Q: The target is the bacterial ribonuclease VapC: MILLDTCALVFDALAPERLSAEALRAIEEGEENGSLACCDISLWEIAMLVAKGRLDPGTDALSFLKLVLASRVIRPLPITPEIAEISANDALFAHHDPADRIIAATALHHGGPLVTCDQALQTVKGLKIIW

The starting antibody Fv, numbered sequentially along its heavy (H:) and light (L:) chains, is: VH: QVQLQQSGPRLVRPSQTLSLTCAISGDSVTNPRSVWSWIRQSPSRGLEWLGRTMYFRQWLNDYAVSVKSRITVNPDTSRNQFTLQLNSVTPEDTALYYCARRRASVILRGFDYWGQGTLVTVSS VL: QSALTQPASVSGSPGQSITISCTGTSSNIGNNDAITWYQQHPDKAPKVLLYYVSKRASGVSSRFSGSKSGNTASLTISGLQAEDQADYHCSSYLGNASVVFGGGTKLTVL

Folding the sequences together gives this model.
């Protein structure tokens, strides 16, 4: 399973030239193998960016999100009690915002790598990053 | 070097359908990062966004509430153009009509390319 | 009737600074950074001056600046010149794929 964070979802849909070669390869391989996923919190983050005028997908957030998920066959993963507990661990996430904690905890829980351009997440112990 | 070239009639009778065409060069109507819009301008209402079409895995259309029951925006991929159809026009639809492009992007930059404008008069 | 309110006209003398306001709501201005300003000379289509509240489009003079406070966005033109005489429009991109414009402001350079 390969987990995409919020920035990876946005870049793949709107600015694929901003993906690294390694990130693009991972996304393409994961699509071929049916192993692409994201955290449900990323759906909310994108909707908020659109509502605040900080992201312009050209359409409404609902249409954009449905098509992003369908175009790469991306499975949105729920925040579970186990993931919530991991995300609250300050030894892992002392200076990360709540969305970053939840996304990284989802990747840790499922044991899959996280595709992200966020350098702050590279310091999280046990987290495998692709970028 | 995107260019938008408009065509269509300048006089339309009340209750008829206003139909305008916007031909695109330097970009594709199917470019998933391009949003193809119609905007009109009148002295009484200023600039008024009417609607858009775009292609992102499928065709997506959206229209302003004020005209939603009367408007259609259609792409034509074979001619690389898009059209405006506004049904049941009244004199209040008299305006200067523009087609315009906006980019779907991580930084919103507004309508960066505009057609030359078509003044449409709705009159008996 | 415009979703965004602008003064109908503003005037200034060469060399002065003027400010054009664009007032809306929290959803279209206050908590929305997708604010664009257009300049429109007679018989021409609008062109982008500023986007994302305050960022200048390519080739736009630093005499043009933008800001936002509360539910009001502002365009400031410093060192006013004769060629600045034009109509100025603000706009906001709404998250439901629609766009709203202000009523427009006619700037006269005396």
């Amino acid at each position: 399973m390969i987990l995409l964070d919020t920035c990876a979802l946005v870049f793949d849909a709107l600015a694929p030239e901003r993906l690294s070669a390694e990130a693009l390869r991972a996304i393409e391989e994961g699509e071929e193998n049916g192993s692409l996923a994201c955290c449900d919190i990323s759906l909310w983050e994108i909707a908020m960016l659109v509502a605040k005028g900080r992201l312009d997908p050209g359409t409404d957030a609902l249409s954009f999100l449905k098509l992003v998920l369908a175009s790469r066959v991306i499975r949105p993963l729920p925040i579970t009690p186990e993931i919530a507990e991991i995300s609250a661990n300050d030894a892992l996430f002392a200076h990360h915002d709540p969305a970053d904690r939840i996304i990284a905890a989802t990747a840790l829980h499922h044991g899959g790598p996280l595709v992200t351009c966020d350098q702050a997440l590279q310091t999280v112990k046990g987290l495998k990053i692709i970028w | 070097q995107v260019q938008l070239q408009q065509s269509g009639p300048r006089l339309v009778r009340p209750s008829q359908t206003l139909s305008l065409t916007c031909a695109i060069s330097g970009d594709s109507v199917t470019n998933p990062r391009s949003v193809w819009s119609w905007i009109r301008q009148s002295p009484s209402r200023g600039l008024e966004w009417l609607g858009r079409t775009m292609y992102f895995r499928q065709w997506l259309n959206d229209y302003a509430v004020s005209v939603k029951s009367r408007i259609t925006v259609n792409p034509d991929t074979s001619r690389n153009q898009f059209t405006l159809q506004l049904n049941s026009v009244t004199p209040e639809d008299t305006a200067l009509y523009y087609c315009a492009r906006r980019r779907a992007s991580v930084i919103l930059r507004g309508f960066d390319y505009w057609g030359q404008g078509t003044l449409v008069t709705v009159s008996s | 009737q415009s979703a965004l309110t602008q003064p109908a006209s503003v005037s200034g003398s060469p060399g002065q600074s003027i400010t054009i306001s664009c007032t809306g709501t929290s959803s279209n201005i206050g908590n929305n950074d997708a604010i664009t300003w257009y300049q429109q000379h007679p018989d021409k289509a609008p062109k982008v001056l500023l986007y994302y509240v305050s960022k200048r489009a390519s080739g736009v003079s630093s005499r043009f600046s933008g800001s936002k406070s509360g539910n009001t966005a502002s365009l400031t033109i410093s060192g006013l010149q004769a060629e600045d005489q034009a109509d100025y429009h603000c706009s906001s991109y709404l998250g439901n794929a629609s766009v709203v414009f202000g009523g427009g402001t006619k700037l006269t350079v005396l």

A: All structures and effects on binding discussed here are computed, not measured.

Q: H:Arg52 in CDR-H2 hydrogen-bonds to the target's Gly58 backbone and to Thr59, which it also rests against. Should I expect H:R52H to boost binding?

A: No, expect a steep decline. No reliable bound structure emerges. Histidine is shorter and mostly neutral, so it probably cannot reproduce arginine's bonds to this target loop.

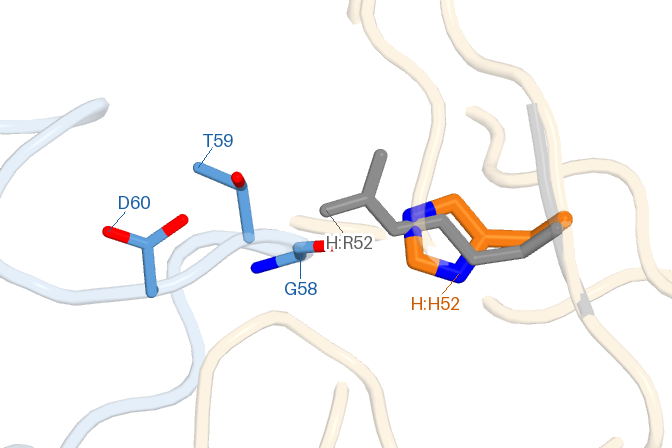
H:R52H is overlaid on the parent's pose near target Gly58, Thr59 and Asp60, with the old side chain gray, the new one orange and target residues blue. Each close-up shows one of several predicted models, with close polar atoms joined by dashes; only those that persist from model to model count as bonds in the text.

Q: H:Gln58 in CDR-H2 lies against target Leu67. Does H:Q58R strengthen binding?

A: No, predicted binding stays about the same, so glutamine stays. Arginine only grazes Leu67, which offers its charge no partner.

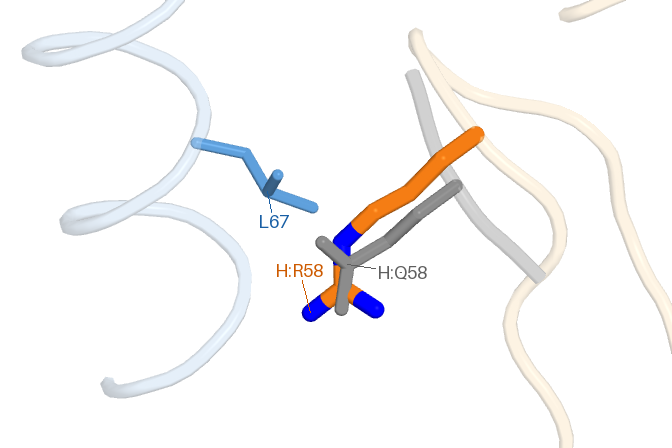
H:Q58R is shown beside target Leu67.

Q: H:Thr30 in CDR-H1 has no lasting contact with the target. Does H:T30N weaken binding?

A: No, modelled binding looks unaffected, and the change is not kept. Asparagine makes no lasting contact either, which likely explains it.

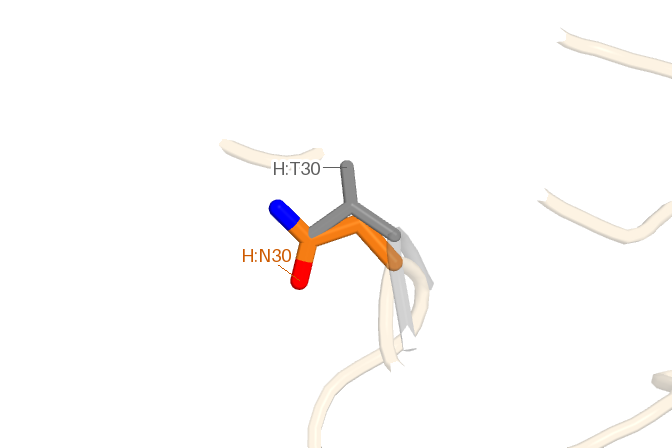
H:T30N is shown with no target residue close enough to draw.

Q: In CDR-L3, L:Tyr93 lies against target Asp56 and hydrogen-bonds to it and to the Thr59 backbone, while L:Asn96 grazes Asp60. Would L:Y93L/L:N96K be a stronger or a weaker candidate?

A: Much stronger, the prediction suggests, and it becomes the parent sequence. L:Leu93 still meets Asp56 but without the hydrogen bonds, and L:Lys96 only brushes Asp60. H:Leu108 gains contact with target Arg54 and Leu55, while H:Val106 loses Leu55. The smaller leucine may let the loops settle, and lysine may suit the nearby acid, but neither change can be credited alone.

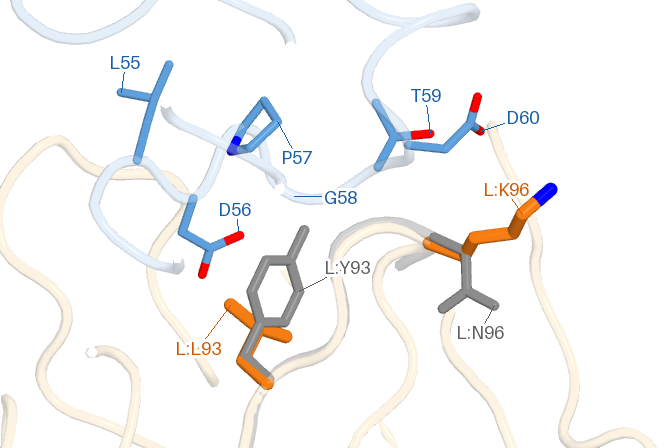
L:Y93L/L:N96K is shown along the target loop from Leu55 to Asp60.

Q: H:Arg103 in CDR-H3 only just reaches target Asp56. If H:R103L were made, would binding suffer?

A: Yes, binding is predicted to suffer. Leucine makes similarly faint contact, so the contacts don't explain it. A longer-range attraction to Asp56 may be lost.

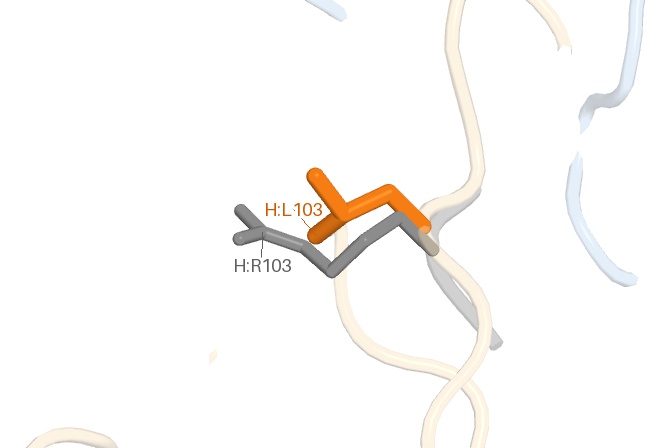
H:R103L is shown with no target residue near enough to include.

Q: H:Arg33 in CDR-H1 touches target Leu14 and Pro16, hydrogen-bonds to the Leu14 backbone and forms a salt bridge with Glu17. H:Arg57 in CDR-H2 lies against target Leu67 and Ser71, hydrogen-bonding to the serine. How would H:R33G/H:R57S change the interaction?

A: It would be expected to weaken it greatly, and no convincing bound arrangement appears. Glycine has no side chain and serine a short one, so two anchors may vanish at once. Their shares of the loss cannot be separated.

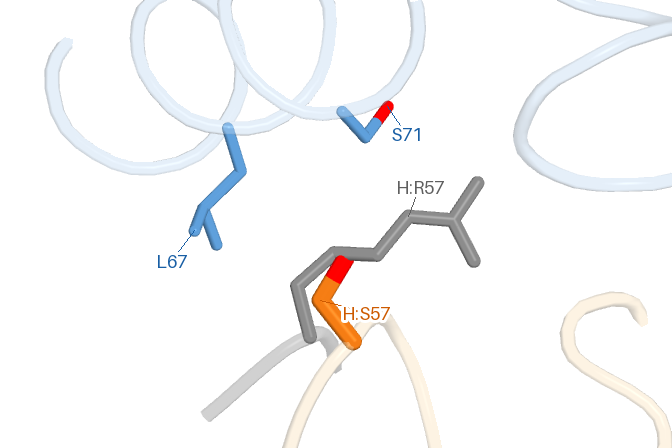
The H:R57S change is shown with target Leu67 and Ser71.

Q: L:Asn32 in CDR-L1 skims target Ala51, Lys52 and Gly53. Should I expect L:N32S to boost binding?

A: No, expect a decline. Serine skims only Lys52 and Gly53. The backbone hydrogen bond between L:Ala34 and Gly53 disappears, as does the packing of H:Arg33 against target Leu14. Asparagine may help hold its own loop in shape.

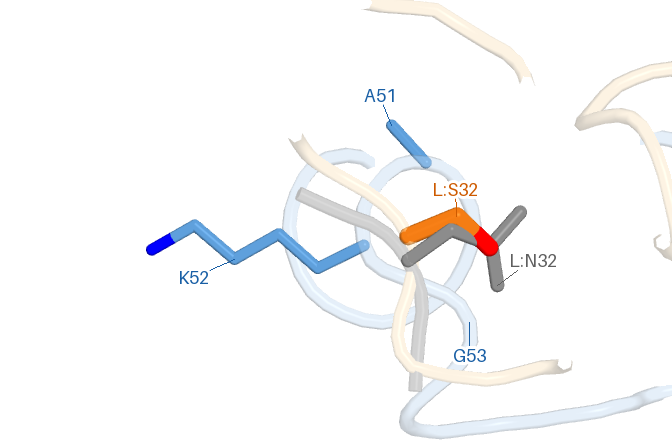
L:N32S is shown near target Ala51, Lys52 and Gly53.

Q: H:Leu108 in CDR-H3 sits against target Arg54, Leu55 and Asp56. Does H:L108K strengthen binding?

A: No, predicted binding gets weaker. Lysine contacts target Gly53, Leu55 and Asp56 and hydrogen-bonds to the Leu55 backbone, but leaves Arg54. That bond probably cannot repay the cost of partly burying a positive charge near the target's arginine.

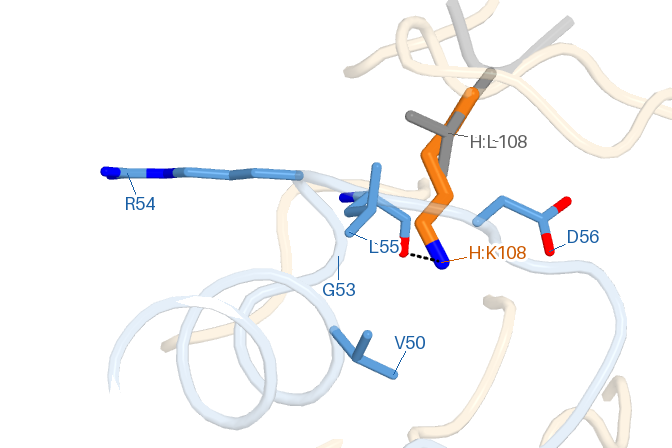
H:L108K is shown with target Val50 and Gly53 through Asp56.

Q: L:Ala97 in CDR-L3 rests on target Thr59. Does L:A97K weaken binding?

A: Yes, it does, and the predicted loss is large. Lysine lies against target Asp60 instead, without forming a salt bridge. The spot beside Thr59 seems to need a small side chain.

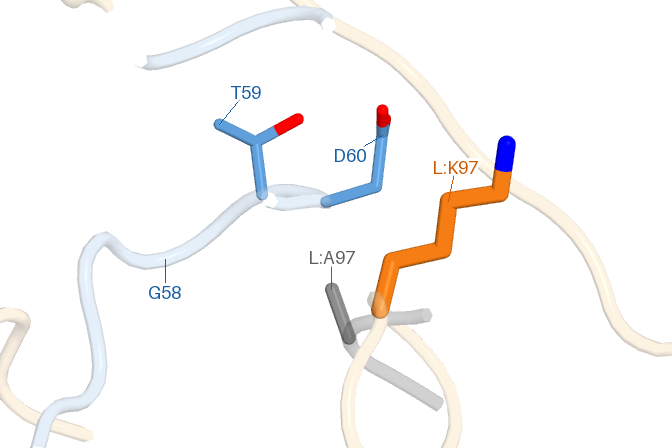
L:A97K is shown beside target Gly58, Thr59 and Asp60.

Q: L:Asn31 in CDR-L1 lightly touches target Ala51 and Lys52. Would the L:N31D variant be a stronger or a weaker candidate?

A: Neither; it is modelled as equivalent, so the parent sequence stands. Aspartate is just as peripheral and forms no salt bridge with Lys52, which may be why. H:Arg102 gains a hydrogen bond to the target's Gly58 backbone and H:Val106 meets Leu55, with no evident benefit.

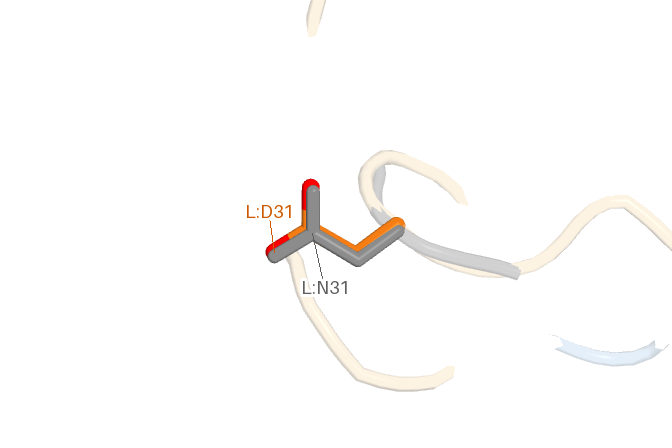
L:N31D is shown with no target residue in drawing range.

Q: H:Arg33 engages target Leu14, Pro16 and Glu17, and H:Arg102 in CDR-H3 forms a salt bridge with target Asp56. If H:R33K/H:R102A were made, would binding suffer?

A: Yes, computed binding would suffer badly. Lysine keeps only the Glu17 salt bridge, and alanine has no stable contact. H:Arg52 leaves target Thr59 to pair with Asp56 and touch Gly58, H:Arg57 loses Leu67, and H:Asp62 ends up near the like-charged target Asp60. Removing a partner of Asp56 may drive this rearrangement, though either change could account for the loss.

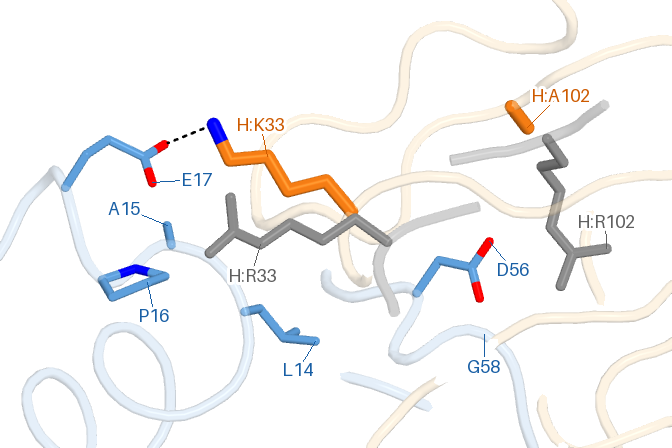
H:R33K/H:R102A is shown with target Leu14 through Glu17, Asp56 and Gly58.

Q: H:Arg57 touches Leu67 and Ser71 on a target helix, with a hydrogen bond to Ser71. How would H:R57L change the interaction?

A: It would strengthen it, by prediction, and this variant becomes the parent sequence. Leucine keeps both contacts without the hydrogen bond, and H:Val106 regains target Leu55. This largely nonpolar helix face probably prefers a side chain that covers it without pulling a charge out of water.

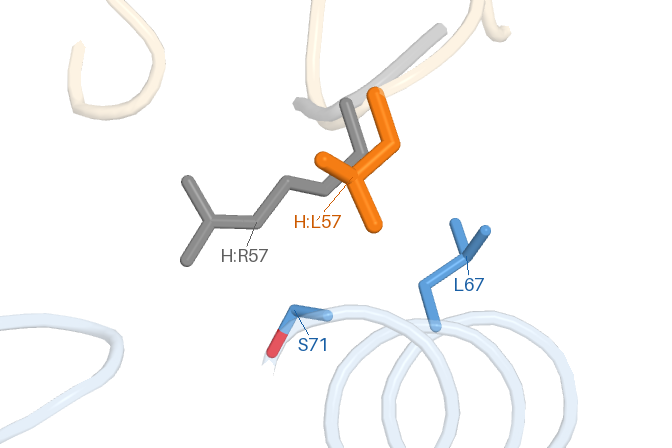
H:R57L is shown against target Leu67 and Ser71.

Q: L:Leu93 rests against target Asp56. Should I expect L:L93R to boost binding?

A: No, expect a sharp decline. Arginine keeps that contact, adds a salt bridge with Asp56 and hydrogen-bonds to the target's Val50 and Leu55 backbones. However, H:Leu108 loses target Arg54 and Leu55, and H:Met54 loses Thr59. The long, charged side chain seems to cost more in surrounding packing than its bonds return.

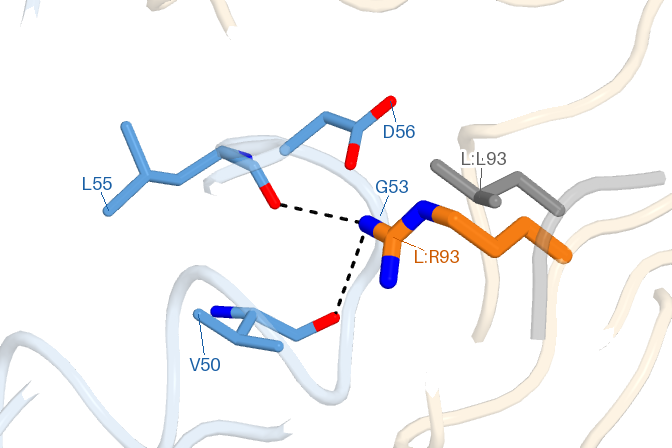
L:L93R is shown with target Val50, Gly53, Leu55 and Asp56.

Q: H:Arg52 still bonds to the target's Gly58 backbone and Thr59. Does H:R52D strengthen binding?

A: No, predicted binding gets far weaker, and the antibody cannot be placed with confidence. Like histidine, aspartate probably lacks the reach, and its charge may repel target Asp56 and Asp60.

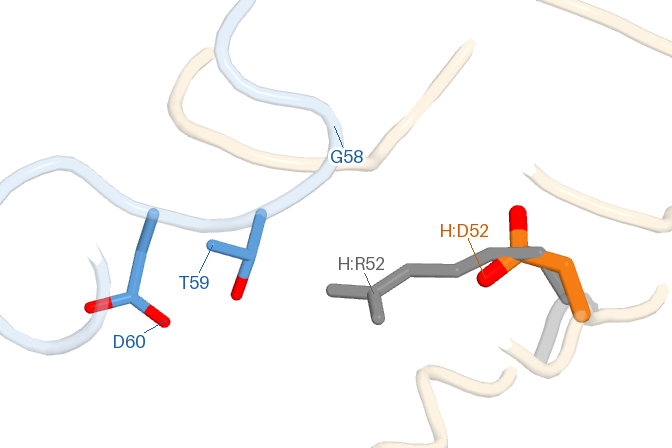
H:R52D is overlaid on the parent's pose near target Gly58, Thr59 and Asp60.

Q: H:Leu108 lies along target Arg54, Leu55 and Asp56. Does H:L108P weaken binding?

A: No, it is predicted to strengthen it, and the change joins the parent sequence. Proline keeps those contacts and adds target Gly53, while L:Asp33 gains packing against Arg54. H:Arg52 loses its Gly58 hydrogen bond, and H:Val106 loses Leu55. The compact ring may stiffen CDR-H3 and fit the target loop without the charge that lysine brings.

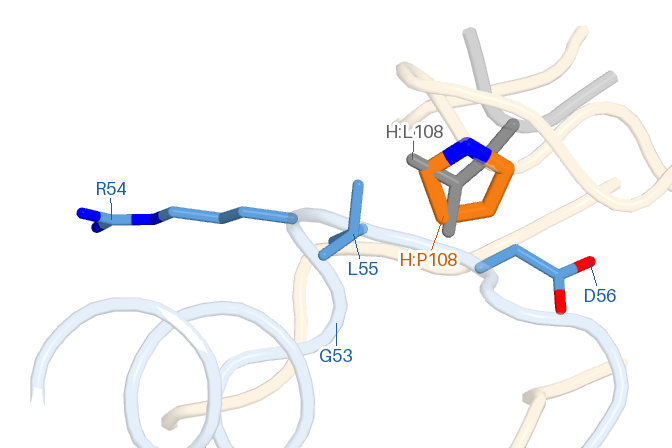
H:L108P is shown along target Gly53 through Asp56.

Q: Which design comes out best overall?

A: The one carrying H:R57L/H:L108P/L:Y93L/L:N96K, which has a confidently modelled interface and is predicted to bind far better than the start: VH: QVQLQQSGPRLVRPSQTLSLTCAISGDSVTNPRSVWSWIRQSPSRGLEWLGRTMYFLQWLNDYAVSVKSRITVNPDTSRNQFTLQLNSVTPEDTALYYCARRRASVIPRGFDYWGQGTLVTVSS VL: QSALTQPASVSGSPGQSITISCTGTSSNIGNNDAITWYQQHPDKAPKVLLYYVSKRASGVSSRFSGSKSGNTASLTISGLQAEDQADYHCSSLLGKASVVFGGGTKLTVL

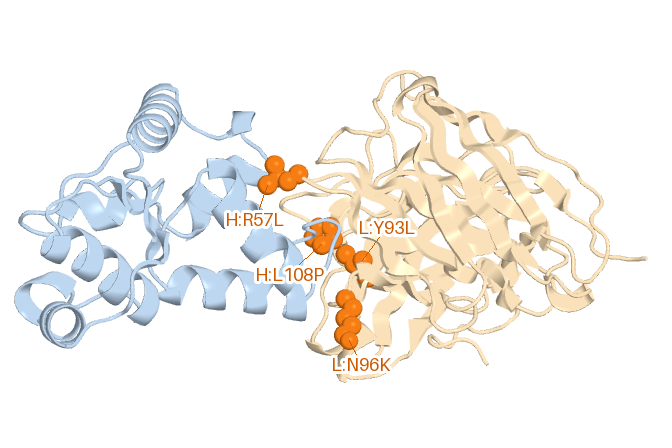
The final complex shows the target in pale blue and the binder in pale orange, with side chains that differ from the start as orange spheres.

Q: What does this target want from a binder?

A: The predictions favor a close fit around the target loop from Lys52 to Asp60. That means arginine at H:52 for Thr59 and probably at H:102 for Asp56, with compact, nonpolar residues alongside: H:Pro108, L:Leu93 and L:Ala97. L:Asp33 pairs with target Arg54, while H:Arg103 and L:Asn32 seem worth keeping despite their faint contacts.

On the target helix from Phe64 to Ser71, they favor hydrophobic cover, supplied by H:Leu57 and the unvaried H:Phe56 and H:Leu60. H:Arg33 appears to anchor target Leu14 and Glu17, though it is never changed alone.

They disfavor shortening H:Arg52 or placing long, positive side chains at H:108, L:93 or L:97, even where these add hydrogen bonds or a salt bridge.